Designing a nanobody against MutT

The target is a protein from a Clostridiales bacterium, annotated as DNA mismatch repair protein MutT. The site spans several strands and neighboring loops, mixing charged, polar and hydrophobic residues.

Target sequence: MDNYGYLLGRAKREGIVKNVIGAIIVNEQGKILVMSRKPDDFMGGIDELPSGNMEKGEDITTALAREVKEETNCDMQKILYYIDSFDYKSGSGKNARQYNFAIRVKGTDNIVLTEHDAYSWETVDEIINNPKITAEVKKTIKKYIEIERNMEKVKEDR

Starting nanobody: QVQLVESGGGLVQAGGSLRLSCAASGATSSIKLMTWFRQAPGKEREFVAAVEVKKDMVTYLPSVKGRFTISRDNAKNTVYLQMSSLKPEDTAVYYCGGATSITGYKPSDYDYWGQGTQVTVSS

Numbering runs sequentially along each chain, without an antibody scheme. All structures and effects on binding are computed, and none has been checked by experiment. Each mutant is made from the best design so far, called the parent sequence, and its edits are carried forward only if it improves on that parent.

1. Glu52, in the nanobody's CDR2 loop, sits near the like charge of target Glu48. Does Glu52Asp reduce binding? Result: Yes, predicted binding falls sharply, and no reliable complex emerges. Aspartate keeps the charge on a shorter side chain, and the parent's contacts do not explain the loss.

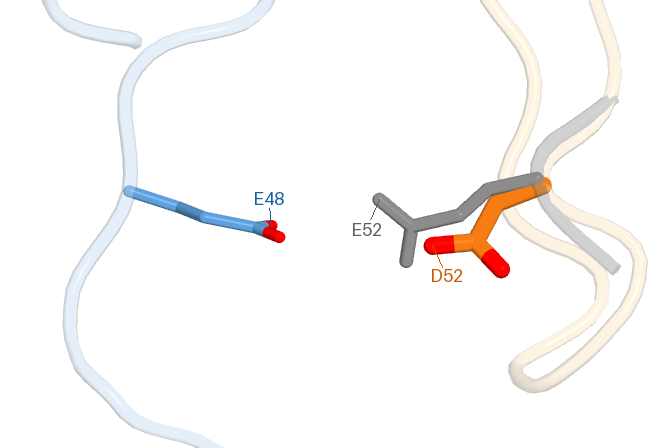
Glu52Asp laid onto the parent's pose near target Glu48, with the old side chain gray, the new one orange and the target blue. Here and below, any dashes link polar atoms that lie close in one sampled model; some don't hold up in repeat predictions, and the text doesn't count them.

2. Met57 in CDR2 rests on target Phe86 and Tyr88. In CDR3, Tyr105 touches target Met43 and Ile46, and Asp109 lies near target Asp41. Can you tell me if Met57Arg/Tyr105Phe/Asp109Glu compromises binding? Result: It doesn't; it strengthens predicted binding, and this becomes the parent sequence. The nanobody shifts, and Arg57 forms a salt bridge with target Glu48 and touches target Phe42 and Met43, although it nears positive target Arg37. Phe105 meets target Phe42, while Glu109 has no lasting partner. The new charge pair may help, but no edit is isolated.

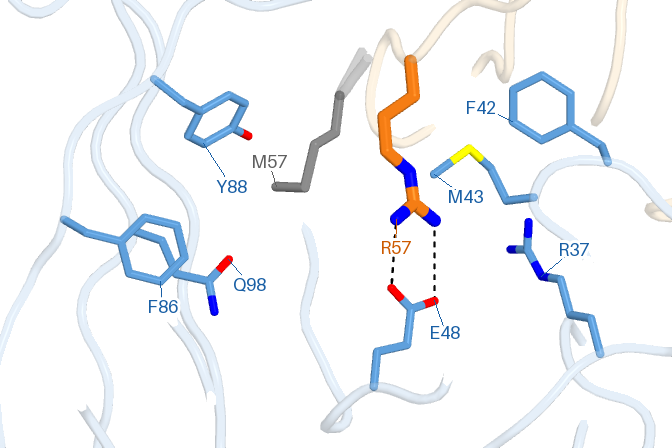
Met57Arg among target Arg37, Phe42, Met43, Glu48, Phe86 and Tyr88.

3. Thr59 in CDR2 leans on target Phe42. In CDR3, Thr103 shares a backbone hydrogen bond with that residue, and Ile102 touches target Arg37 and Glu115. Could Thr59Tyr/Ile102Val/Thr103Tyr boost affinity? Result: No, expected affinity drops steeply, with no dependable placement on the target. Two bulky rings may crowd the interface, or valine may fill it less well.

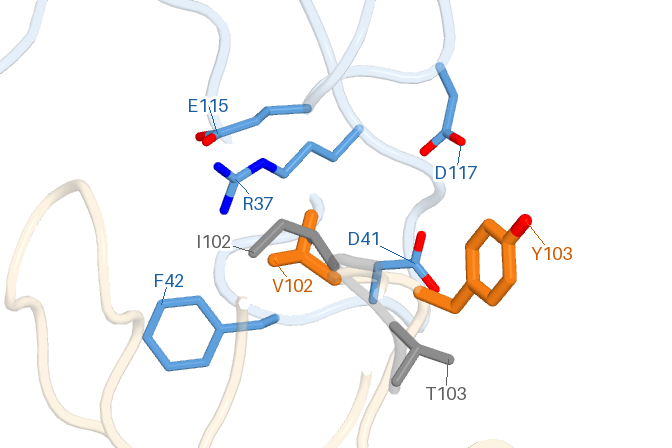
Thr103Tyr/Ile102Val laid onto the parent's pose near target Arg37, Phe42 and Glu115.

4. Arg57 pairs with target Glu48 and touches target Phe42 and Met43. Does Arg57Trp outperform the parent sequence? Result: No, it is predicted to underperform badly. Tryptophan keeps both hydrophobic contacts but loses the salt bridge, suggesting that packing cannot replace the charge here.

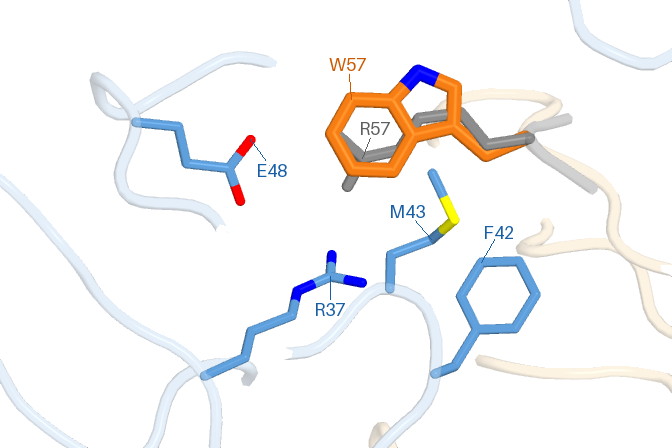
Arg57Trp beside target Arg37, Phe42, Met43 and Glu48.

5. The same Arg57 sits between attraction to target Glu48 and repulsion from target Arg37. Does Arg57Lys reduce binding? Result: No, predicted binding rises greatly, and this becomes the parent sequence. In a shifted pose, Lys57 keeps the salt bridge, rests on target Tyr88 and escapes target Arg37. Binder Lys32 also pairs with target Glu115. Lysine's smaller charged tip probably fits this spot better.

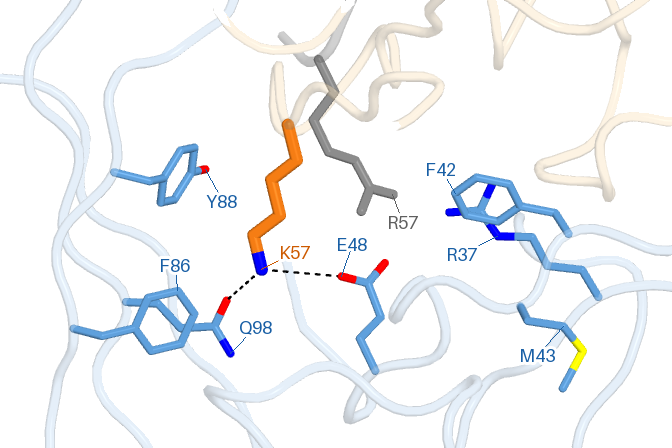
Arg57Lys among target Arg37, Phe42, Glu48, Tyr88 and Gln98.

6. Val58 in CDR2 grazes target Gly91. Ile102 nestles against target Arg37, Glu115 and His116, with backbone hydrogen bonds to target Glu115 and Asp117. Can you tell me if Val58Leu/Ile102Lys compromises binding? Result: Yes, predicted binding is severely compromised, and the pose is uncertain. A positive charge beside target Arg37 is a plausible cause, though this mutant cannot separate the edits.

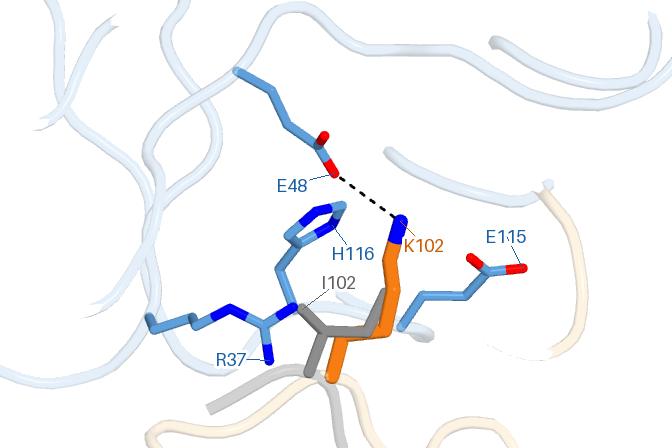
Ile102Lys near target Arg37, Glu48, Glu115 and His116.

7. In CDR2, Lys55 pairs with target Glu48, hydrogen-bonds to target Ser51 and lies against target Val20 and Gly52. Asp56 hydrogen-bonds to target Gly91 and Ser92. Could Lys55Ser/Asp56Ser boost affinity? Result: No, computed affinity is far lower, and no convincing complex forms. Serines probably lack the reach and charge to maintain this network.

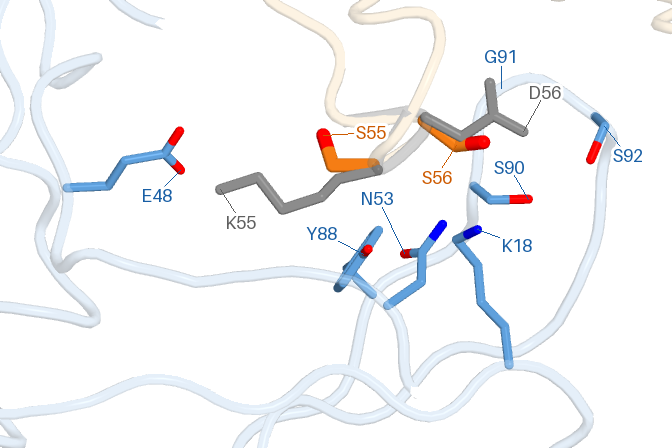
Lys55Ser/Asp56Ser laid onto the parent's pose near target Glu48, Tyr88, Gly91 and Ser92.

8. Ile102 still sits against target Arg37, Glu115 and His116. Does Ile102Lys alone outperform the parent sequence? Result: No, it falls far short in the prediction, again without a settled pose. This edit is therefore enough to account for mutant 6. Despite its charged neighbors, the position seems to need compact hydrophobic packing.

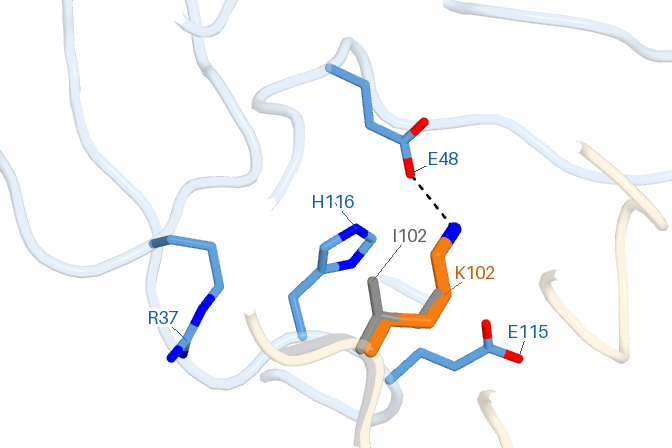
Ile102Lys alone, with target Arg37, Glu48, Glu115 and His116.

9. Lys54 in CDR2 forms salt bridges with target Glu67, Glu70 and Glu71. Thr103 hydrogen-bonds to target Asp117 and, through its backbone, to target Arg37. Does Lys54Leu/Thr103Pro reduce binding? Result: Yes, modeled binding is greatly reduced. The nanobody shifts, Leu54 finds no stable contact, and Pro103 loses the bond to target Asp117. Removing a positive charge from acidic surroundings probably hurts, though proline may contribute.

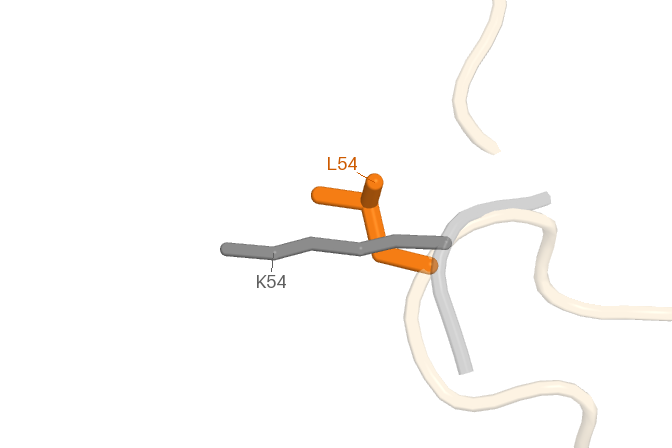
Lys54Leu, with the parent binder laid onto the mutant's pose.

10. Asp56 lies along target Ser90 to Ser92, and Thr103 bonds to target Arg37 and Asp117. Phe105 covers target Phe42 and Ile46, its backbone bonding to target Asp40. Can you tell me if Asp56Glu/Thr103Ser/Phe105Thr compromises binding? Result: Yes, predicted binding suffers heavily. Glu56 and Ser103 keep similar hydrogen bonds, but Thr105 touches only target Phe42. Losing the aromatic ring is a likely, unproven cause.

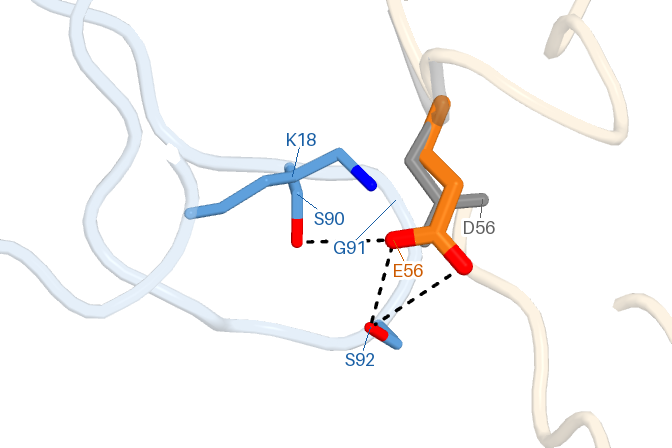
Asp56Glu beside target Lys18, Ser90, Gly91 and Ser92.

11. Asp56 bonds to target Gly91 and Ser92, while Val58 only brushes that glycine. Could Asp56Glu/Val58Leu boost affinity? Result: Yes, expected affinity improves, and this becomes the parent sequence. Glu56 adds a hydrogen bond to target Ser90, Leu58 settles against target Gly91, and binder Lys54 trades target Glu67 and Glu70 for Glu115. The longer side chains may reach the target more easily, though their shares are unknown. The loss in mutant 10 now points toward its CDR3 edits.

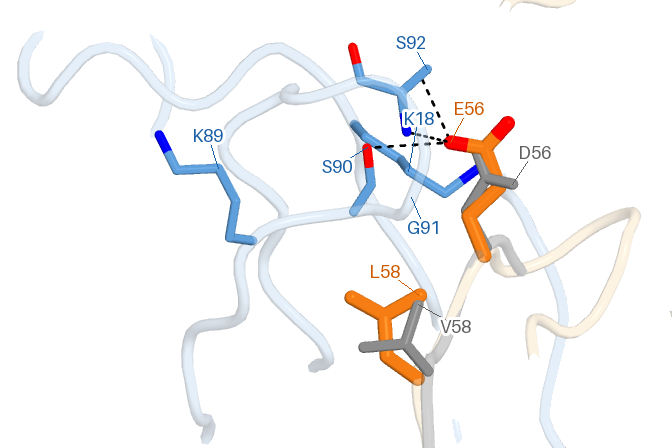
Asp56Glu/Val58Leu beside target Lys18 and Lys89 through Ser92.

12. Glu56 bonds to target Ser90 and Ser92, and Thr103 to target Arg37 and Asp117. Lys57 engages target Glu48, Tyr88 and Gln98. Does Glu56Lys/Lys57Asn/Thr103Ser outperform the parent sequence? Result: No, its predicted binding is far weaker, with no trustworthy pose. Reversing one charge and removing the adjacent salt bridge probably unsettles CDR2.

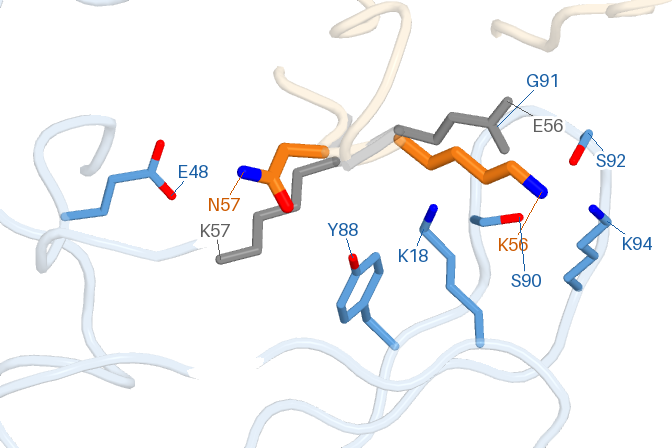
Glu56Lys/Lys57Asn laid onto the parent's pose near target Lys18, Glu48, Tyr88 and Ser90.

13. Lys55 reaches target Glu48 and Ser51, while Glu56 holds target Ser90 to Ser92. Does Lys55Asn/Glu56Gln reduce binding? Result: Yes, computed binding drops sharply, and the nanobody cannot be placed reliably. Amides can still form hydrogen bonds, so polarity alone seems insufficient. As in mutant 7, the loss of Lys55 is a suspect but is not isolated.

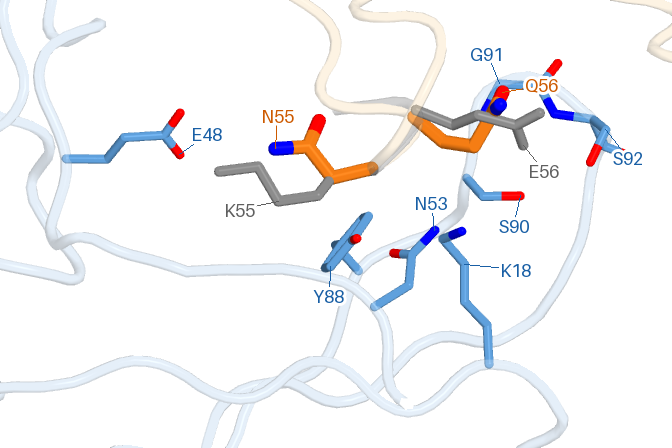
Lys55Asn/Glu56Gln laid onto the parent's pose near target Glu48, Tyr88, Ser90 and Ser92.

14. Lys57 contacts target Glu48, Tyr88 and Gln98, and Ile102 fits against target Arg37, Glu115 and His116. Can you tell me if Lys57Arg/Ile102Ala compromises binding? Result: Yes, the predicted loss is large. Arg57 keeps lysine's partners, but Ala102 packs only against target His116, and binder Glu52 loses a salt bridge with target Arg37. Reduced packing probably matters, although mutant 5 suggests that arginine also carries a cost.

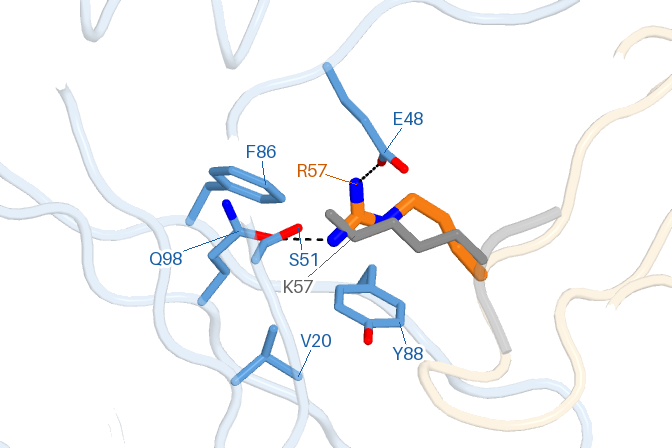
Lys57Arg among target Val20, Glu48, Tyr88 and Gln98.

15. Thr59 rests on target Phe42 and Ile46, while Thr103 bonds to target Arg37 and Asp117. Could Thr59Val/Thr103Lys boost affinity? Result: No, expected affinity falls greatly, and no clear binding mode appears. Valine preserves threonine's shape, so a long positive side chain near target Arg37 and Lys38 seems the likelier problem, though the lost hydroxyls may also count.

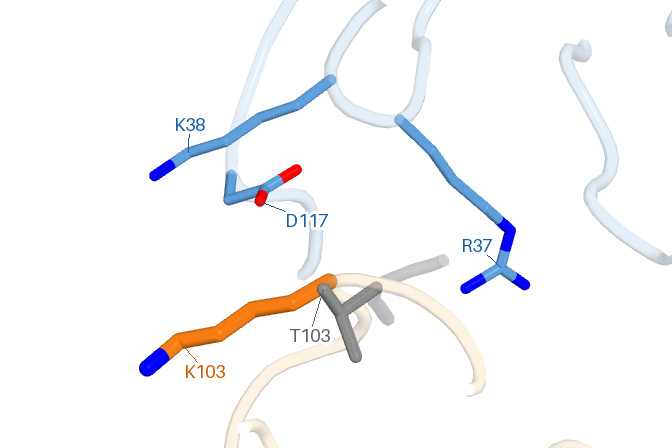
Thr103Lys near target Arg37, Lys38 and Asp117.

16. Leu33 in CDR1 skims target Arg37, Thr103 bonds to target Arg37 and Asp117, and Phe105 covers target Phe42 and Ile46. Does Leu33Ile/Thr103Ala/Phe105Asp outperform the parent sequence? Result: No, it is modeled to bind far less well. All three new residues make only glancing contacts, Asp105 with target Asp41 and Met43. Lost hydrogen bonds and an acid in place of the ring plausibly explain the decline.

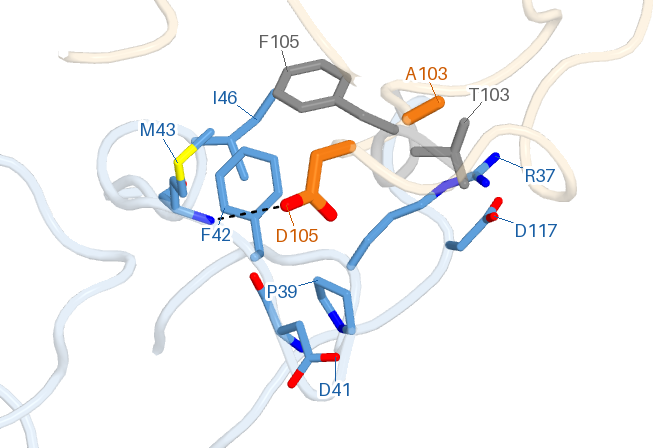
Phe105Asp/Thr103Ala among target Arg37, Asp41, Phe42, Ile46 and Asp117.

17. In CDR2, Val51 grazes target Gly91 and Leu58 lies against it. Ser101 in CDR3 brushes target Glu115 and Asp117. Does Val51Phe/Leu58Arg/Ser101Phe reduce binding? Result: Yes, predicted binding falls steeply, leaving the pose unresolved. Each edit adds bulk that may crowd the interface or distort the loops, but the light contacts identify no culprit.

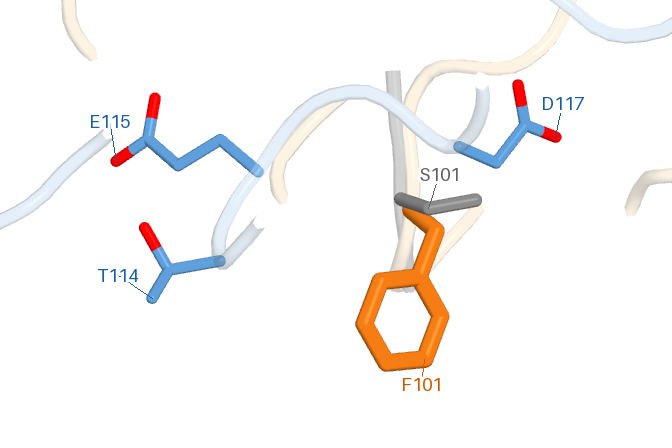
Ser101Phe laid onto the parent's pose near target Thr114, Glu115 and Asp117.

18. Lys32 in CDR1 touches target Glu115, Thr59 meets target Phe42 and Ile46, and Ile102 sits against target Arg37, Glu115 and His116. Can you tell me if Lys32Arg/Thr59Ile/Ile102Phe compromises binding? Result: Yes, computed binding is much weaker, with no credible complex. The larger side chains may overfill these spaces, but their effects cannot be separated.

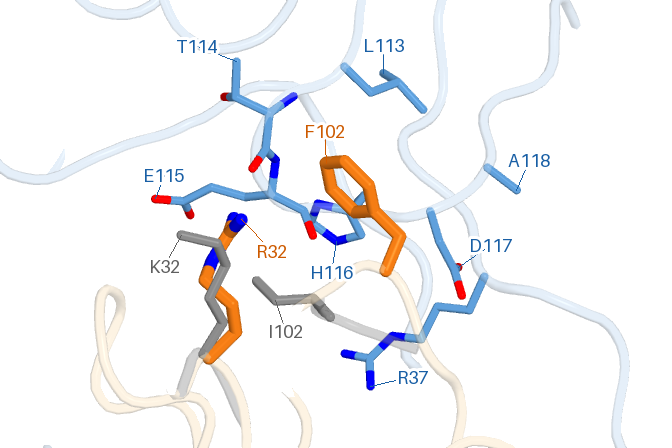
Ile102Phe/Lys32Arg laid onto the parent's pose near target Arg37, Glu115, His116 and Asp117.

The best design is mutant 11, which is predicted to bind far better than the starting nanobody. It differs from the start by Asp56Glu/Met57Lys/Val58Leu/Tyr105Phe/Asp109Glu, and its interface is modeled with confidence.

Final sequence: QVQLVESGGGLVQAGGSLRLSCAASGATSSIKLMTWFRQAPGKEREFVAAVEVKKEKLTYLPSVKGRFTISRDNAKNTVYLQMSSLKPEDTAVYYCGGATSITGFKPSEYDYWGQGTQVTVSS

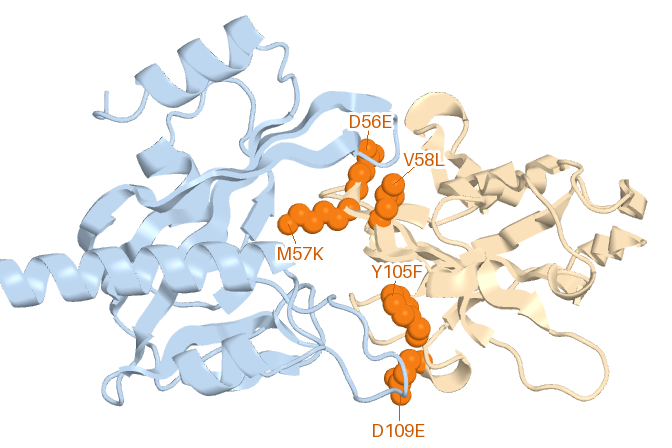
The final complex, with the target pale blue, the binder pale orange and side chains that differ from the start as orange spheres.

What does this target want from a binder? In CDR2, the predictions favor lysines at 55 and 57, both reaching target Glu48. The evidence is cleanest at 57, where single edits place lysine above arginine and arginine above tryptophan. Glu56 and Leu58 are favored as a pair along target Ser90 to Ser92, while Lys54 appears to suit the nearby target glutamates.

In CDR3, the predictions favor isoleucine at 102 against target Arg37, Glu115 and His116, threonine at 103 for its bond to target Asp117, and phenylalanine at 105 over target Phe42 and Ile46. Binder Thr59 shares that hydrophobic patch, and Glu109 pairs with target Lys38, though neither is tested alone.

The clearest predicted liabilities are shortening binder Glu52 and putting lysine at 102. Combined edits also argue, less directly, against neutralizing the CDR2 lysines, removing the ring at 105, or adding bulk at 59 and at 101 to 103.